# A minibinder against a nucleotidyltransferase domain

The starting design is a 91-residue minibinder that rests two helices against its target, a nucleotidyltransferase domain-containing protein from Bacillota.

Target sequence: MKFGISGDTLSIIISTLREFAEIKKASVFGSRALGNYKNGSDIDLVVFGPEVTTEIINLLSIKLNEELSLPYYFDVIHYETLDSKELKEHVDTFAKGFYP

Starting binder: SENLRKAKEAARKFFELIERAIKDGGANYKLSESVARRYIDKFERIVNHIGKGDPALKEGIIAKGRELIQKAKTLSLQEVFDEAKVAAAKI

In silico complex, binder last:
């Protein structure tokens, strides 16, 4: 159990990320990276890749939140286009890589 | 036909959702009010994504899922899964 998520669920997330060649890396951030999550907590994902577009983020979000039967909300952000210094610092400090 | 296919897919997605929640939270897991609302919203999004169909059928499927998920505030997720399985056997 990693990030409070079963190995099966994590494998599904990884397989979904792999569908997008533009996504080079992904990490978990927020409460699940810090270890203070609850059973219903969101899964906060940051994806990395200079070619990742807003459309790719939207498609990934639809797959994770609307197509797949995963009992989580996924909040997906793209590292290279982050505007918030506070959020970028949190990711730099606390995010935990899980993909590739 | 098409309505039946979509109803079967929605049921399968509901069971997958609950099974994965049990795997992560345990068979005795009961939902808080806020988590139950999130599961209901999640199931609604899943049903809507399955595609177009008879609006009344879609609303009925969503209402049934909401009913079962609301029960998961007082019953364990395993008990809700078992109840849903009995309901699904009625076809």
């Amino acid at each position: 159990m990693k990030f409070g998520i079963s190995g099966d669920t994590l494998s599904i997330i990884i397989s979904t990320l792999r569908e997008f060649a533009e996504i080079k890396k992904a990490s978990v951030f927020g409460s699940r990276a810090l270890g203070n999550y609850k059973n219903g907590s969101d899964i906060d994902l940051v994806v990395f890749g200079p070619e990742v577009t807003t459309e790719i983020i939207n498609l990934l979000s639809i797959k994770l939140n609307e197509e797949l039967s995963l009992p989580y909300y996924f909040d997906v952000i793209h590292y290279e286009t982050l505007d918030s210094k506070e959020l970028k610092e949190h990711v730099d400090t606390f995010a935990k890589g899980f993909y590739p | 036909s098409e309505n039946l296919r979509k109803a079967k897919e929605a049921a399968r997605k509901f069971f997958e959702l609950i099974e994965r929640a049990i795997k992560d939270g345990g068979a005795n897991y009961k939902l808080s009010e806020s988590v139950a609302r999130r599961y209901i919203d999640k199931f609604e999004r899943i049903v809507n994504h399955i595609g177009k169909g008879d609006p009344a059928l879609k609303e009925g499927i969503i209402a049934k899922g909401r009913e079962l998920i609301q029960k998961a505030k007082t019953l364990s997720l395993q008990e809700v899964f078992d109840e849903a399985k009995v309901a699904a056997a009625k076809i």

Both helices meet the target loop running from S69 to Y73. Helix 1 also reaches target S6 and D8, while helix 2 stretches from target G40 to E66 and E67. Every structure here is computed, so read each effect on binding as a prediction rather than a measurement. Each mutant is built from, and compared with, the best design so far, called the parent.

## Around target N39, G40 and P71

The first mutant, Y29N with R38L, is predicted to bind far more loosely than the parent. In the parent, binder Y29 leans from a loop onto target N39. Binder R38, on helix 2, hydrogen-bonds to the target's G40 backbone, forms a salt bridge with D42 and touches Y73. The mutant cannot be placed reliably on the target, so its own contacts are unknown.

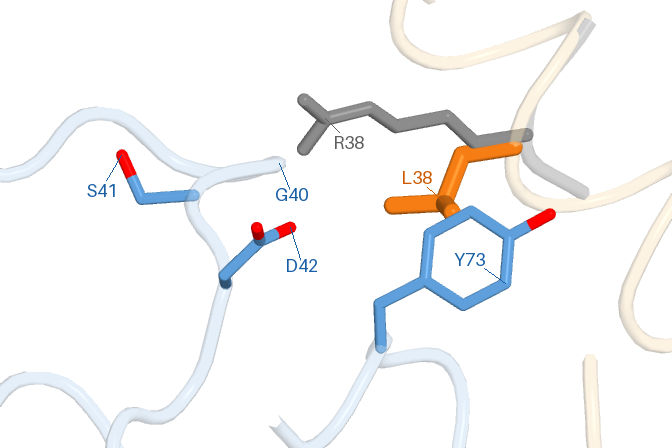
R38L overlaid on the parent's pose, with the old side chain gray, the new one orange, and target G40, D42 and Y73 blue. Only one of the repeated predictions is pictured each time, with dashes for its possible hydrogen bonds; some don't hold up in repeat predictions, and the text doesn't count them.

The modeled interaction between the target and the Y29I, R38W mutant suffers badly. The same two positions now hold a branched aliphatic side chain and a bulky ring, and no dependable binding arrangement emerges. Either change could be responsible.

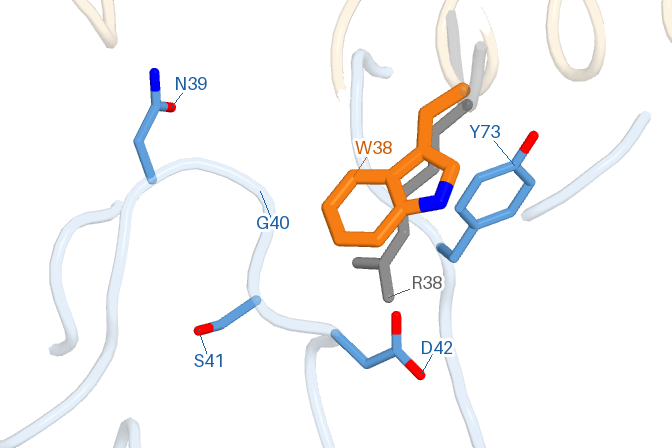
R38W beside target N39, G40, D42 and Y73.

Per the model, K23R with G25P severely impairs recognition of the target. On helix 1, binder K23 touches target S6 and pairs with D8, while binder G25 only grazes target N39. The mutant's position is uncertain. Proline may distort the helix, though the larger arginine could also fit poorly.

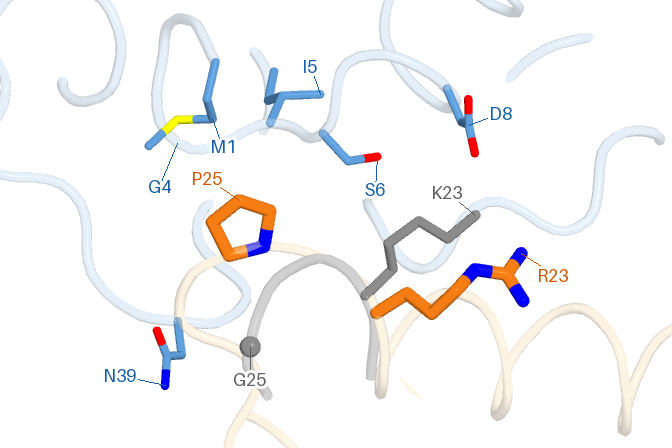
K23R and G25P with target S6, D8 and N39.

Predicted binding after L17M and Y29A is worse than the parent's. On helix 1, methionine keeps the leucine's contacts with target S69 and P71 but drops L70. Alanine no longer reaches target N39, and binder R45 picks up target Y73. Losing the tyrosine ring is a plausible cost, but the two changes are not separated.

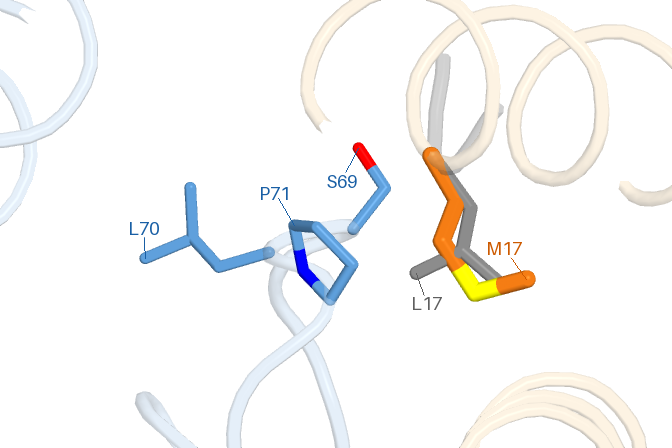
L17M against target S69, L70 and P71.

Under L17M and R38M, the computed affinity moves sharply upward, and this mutant becomes the parent. Binder M38 gives up arginine's hydrogen bond and salt bridge to lie against target G40, P71, Y72 and Y73, while binder M17 again touches S69 and P71. Binder K42 shifts its packing from target N65 to the two tyrosines, and binder R45 loses its salt bridge to target E66.

A flexible, nonpolar side chain may suit this ring-rich patch, although the gain belongs to the pair. Leucine and tryptophan at 38 both came with a loss of binder Y29, so they offer no clean comparison.

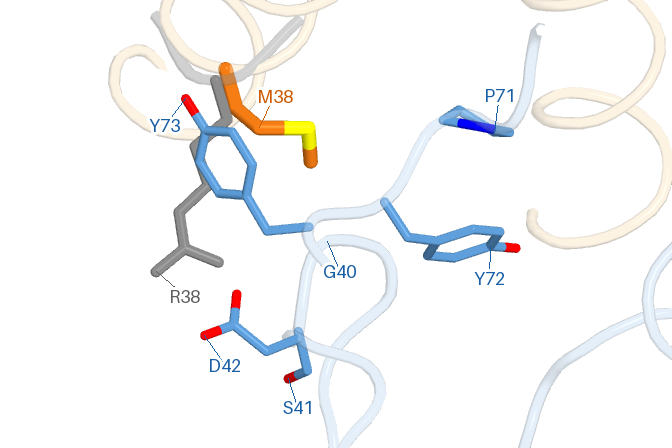
R38M among target G40, D42, P71, Y72 and Y73.

## Helix 2 and the loop beyond it

For binding to the target, K42R with R45L is predicted to be highly detrimental. Binder K42 hydrogen-bonds to the backbone of target L64, N65, L70 and Y72, and binder R45 rests against target E66. The mutant has no trustworthy placement. Lysine's compact charged tip may fit that backbone pocket in a way that arginine's broad, flat group cannot, though R45L may contribute.

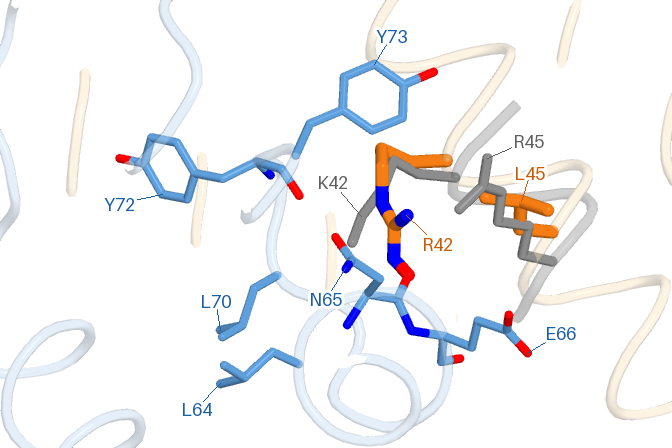
K42R and R45L with target L64, N65, E66, L70 and Y72.

The V35L, Y39R mutant is expected to bind far more loosely than the parent. Binder V35 just brushes target G40, while binder Y39 lies against target P71. Aromatic rings often pair well with proline, so a charged replacement could be costly, but the mutant's geometry is too uncertain to tell.

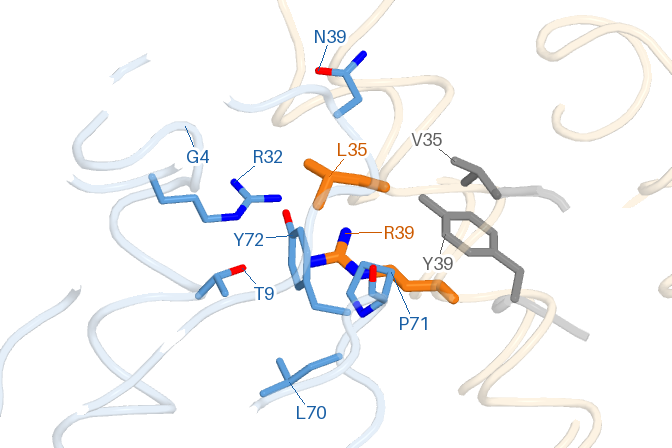
Y39R and V35L overlaid on the parent's pose, near target N39, L70, P71 and Y72.

The predicted interaction benefits from K52I, which is carried forward. Neither lysine nor isoleucine at this binder loop position makes lasting contact with the target, and binder H49 loses its hydrogen bond to target E67. The contacts do not explain the gain.

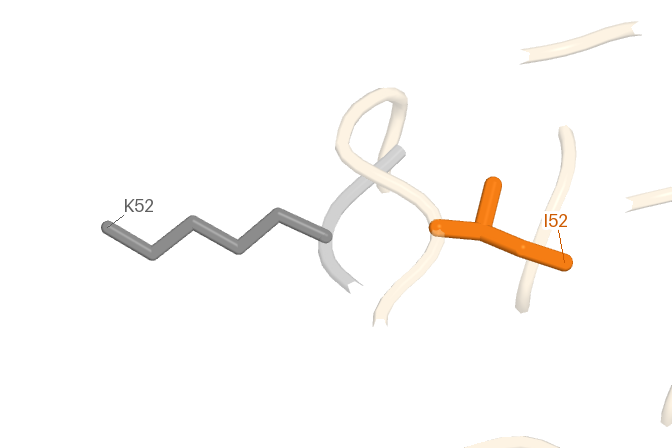
K52I, with no target residue close enough to draw.

## Target I12, I62 and the S69 loop

Per the model, R20L with H49F enhances recognition, and both changes join the parent. On helix 1, arginine hydrogen-bonds to target S69 and touches L70 and P71, whereas leucine keeps P71 and reaches I12. On helix 2, phenylalanine retains histidine's contacts with target E66 and E67 and adds I62. Each change thus brings a nonpolar side chain to a target isoleucine.

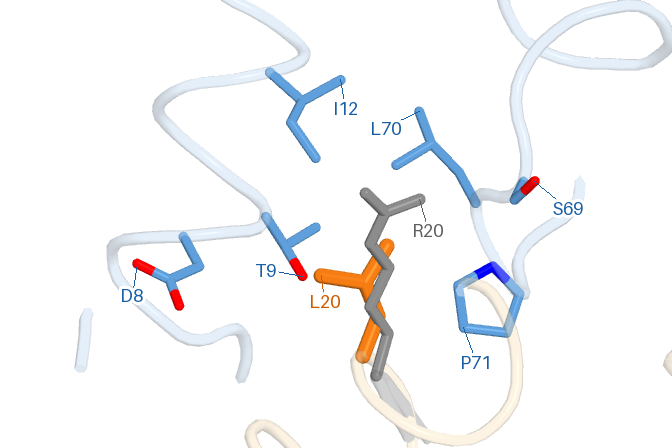
R20L near target I12, S69, L70 and P71.

Modeled binding after L20R and F49M is far worse than the parent's. Binder R20 recovers its hydrogen bonds to target S69 but leaves I12, and binder M49 falls short of target I62. Binder K13 also loses its backbone hydrogen bond to S69. The restored polar contacts apparently do not make up for what is lost.

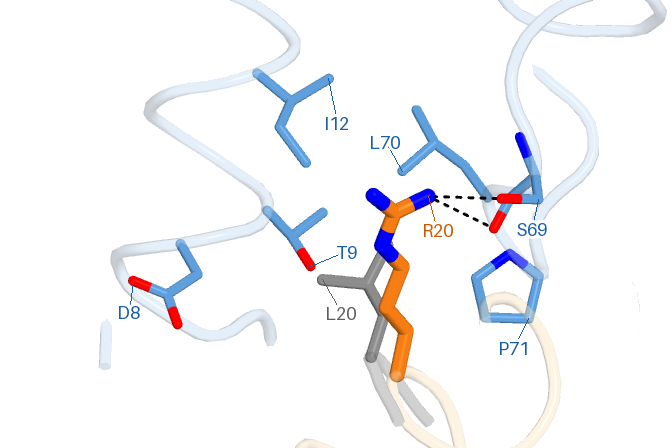
L20R near target I12, S69, L70 and P71.

Under F49H alone, the predicted affinity hardly moves, and the parent keeps F49. Histidine touches target E67 but not I62 or E66, so those contacts seem dispensable. Because this mutant retains binder L20, it points to R20L as the main source of that pair's gain, plausibly through hydrophobic contact with target I12.

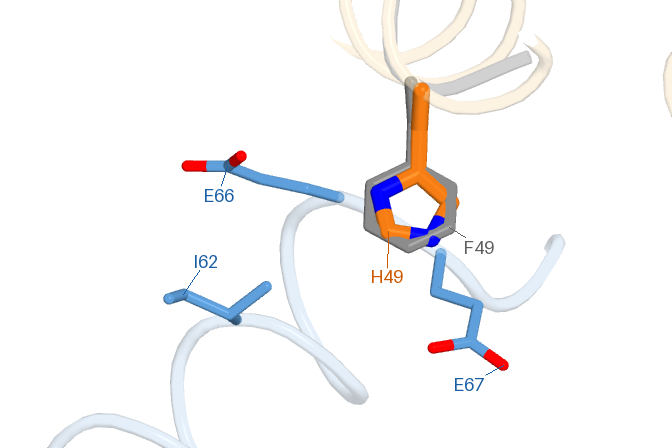
F49H beside target I62, E66 and E67.

For modeled binding, K13W with M17Y is strongly detrimental. On helix 1 of the parent, K13 hydrogen-bonds to the backbone of target E67, and M17 fits against target S69 and P71. Two large rings may crowd this loop, although the model offers no reliable complex in which to check.

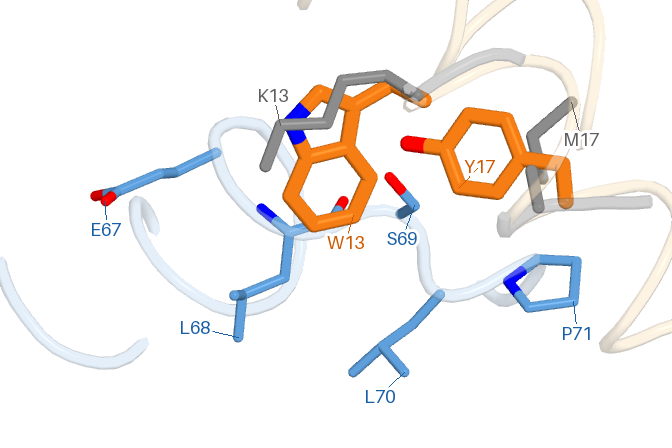
K13W and M17Y overlaid on the parent's pose, along target E67 to P71.

The I46V mutant is predicted to be about as tight as the parent, which stays unchanged. On helix 2, valine touches target S69 just as isoleucine does, suggesting that the extra carbon adds little. Binder K13 trades its hydrogen bond to the target E67 backbone for packing against S69.

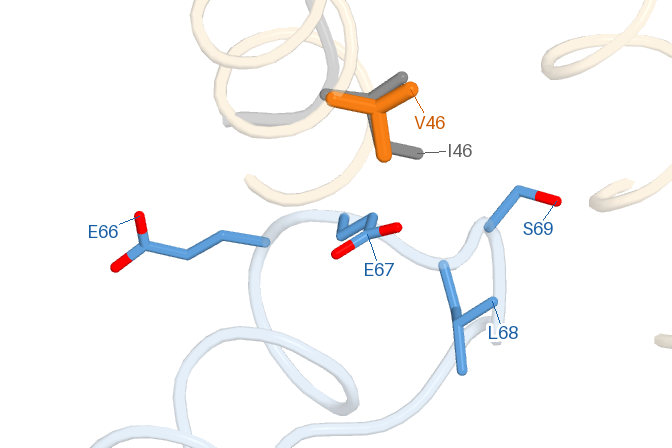
I46V beside target E66, E67, L68 and S69.

## Target S6, N39 and the paired tyrosines

The computed interaction with the D24Y, I46Y mutant suffers greatly. Binder D24, on helix 1, touches target I5 and S6 and hydrogen-bonds to S6, T9 and Y72. Tyrosine is unlikely to reproduce that compact network, and a second one at binder position 46 may crowd target S69. With no settled placement for the mutant, both explanations remain open.

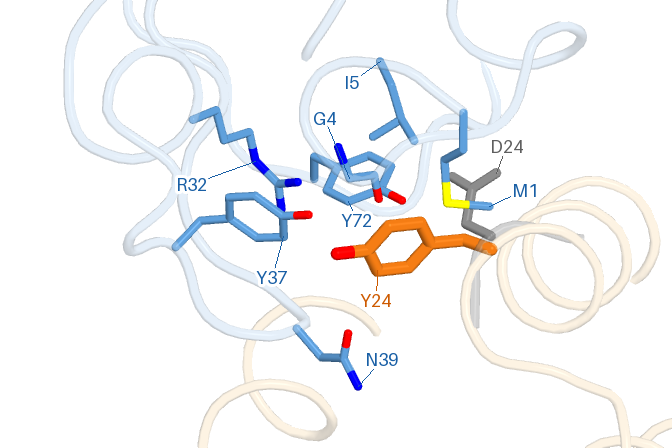
D24Y overlaid on the parent's pose, near target G4, I5, N39 and Y72.

Per the model, F15L with G25H improves recognition, making this mutant the parent. Where glycine makes no lasting contact, binder H25 lies against target N39 and hydrogen-bonds to Y72. Binder Y29 gains a hydrogen bond to N39 too, while binder L20 and M38 let go of target P71 and G40, respectively. Histidine's polar ring offers the visible explanation, but F15L, also on helix 1, could help indirectly even though neither side chain there engages the target.

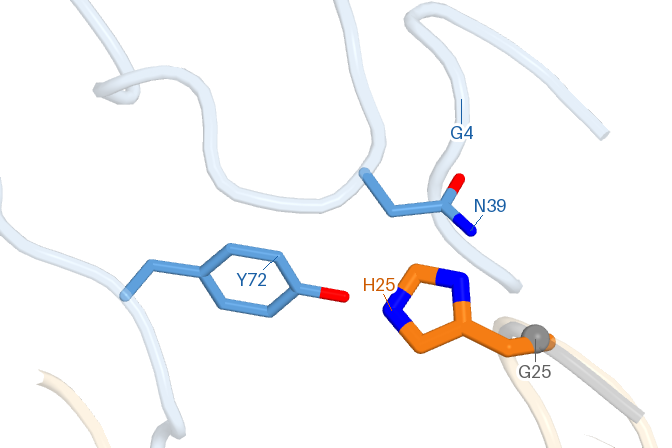
G25H with target G4, N39 and Y72.

Expected binding after D24F and D41N is far worse than the parent's. Phenylalanine cannot make the side-chain hydrogen bonds of binder D24, and asparagine removes the charge from binder D41, which hydrogen-bonds to target Y73 from helix 2. No convincing complex results. Both aromatic replacements at 24 fare badly, though each comes with another change.

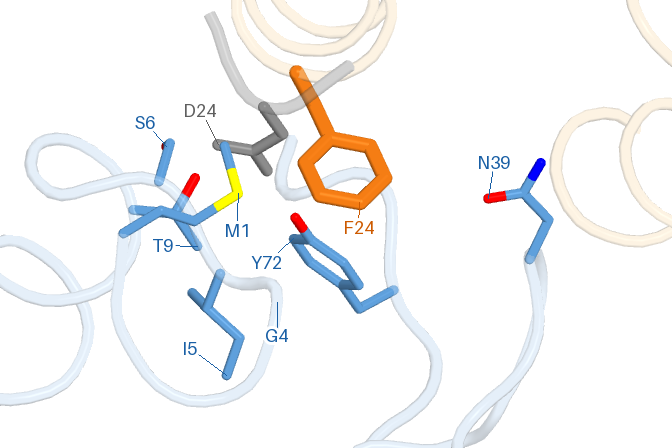
D24F among target I5, S6, T9 and Y72.

Under H25G and D41V, the predicted affinity moves downward. Neither new residue holds onto the target, so histidine's contacts with target N39 and Y72 disappear along with aspartate's contacts with Y73. Binder Y29 and K42 also lose hydrogen bonds to target N39 and the Y72 backbone, respectively. This thinner polar network probably accounts for the drop.

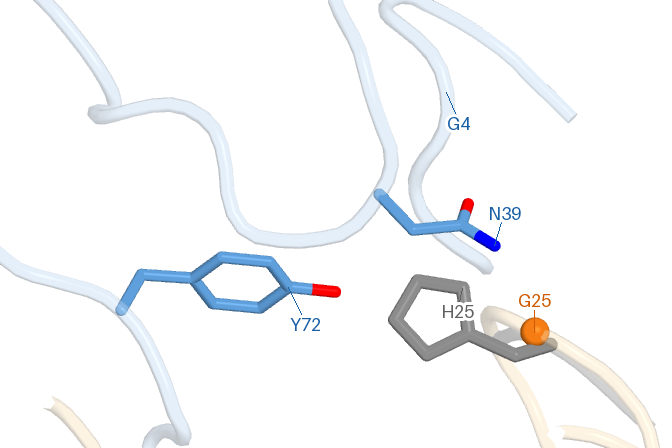
H25G with target G4, N39 and Y72.

## The whole interface

The best design overall carries F15L, L17M, R20L, G25H, R38M, H49F and K52I. It is predicted to bind far better than the start, with a confidently modeled interface.

Final binder: SENLRKAKEAARKFLEMIELAIKDHGANYKLSESVARMYIDKFERIVNFIGIGDPALKEGIIAKGRELIQKAKTLSLQEVFDEAKVAAAKI

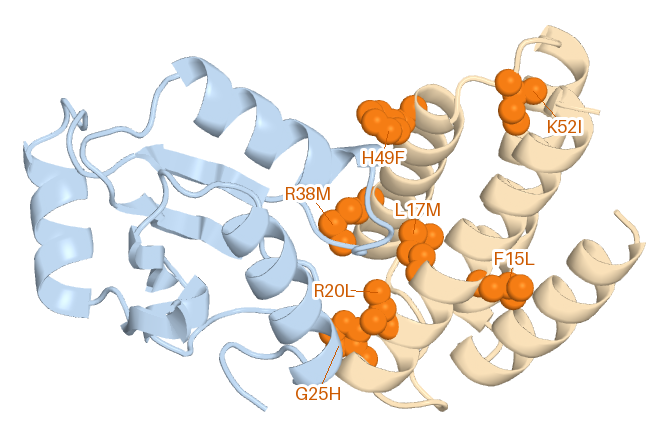
The final complex, with the target pale blue, the binder pale orange and side chains that differ from the start as orange spheres.

The predictions favor a binder that covers the target's P71, Y72 and Y73 with nonpolar and aromatic side chains, here M17, M38 and Y39, and reaches target I12 with leucine at 20. They also favor well-placed polar groups: aspartate at 24 for target S6, T9 and Y72, lysine at 42 for the backbone pocket, aspartate at 41 for target Y73, and polar rings at 25 and 29 around target N39. Most of these preferences rest on paired changes, so individual credit is tentative.

Binder position 46 tolerates valine and 49 tolerates histidine, while isoleucine is preferred to lysine at 52 without an evident contact. The predictions argue against large rings at 13, 17, 24 and 46, proline at 25, arginine at 20, 39 or 42, and giving up the tyrosine at 29.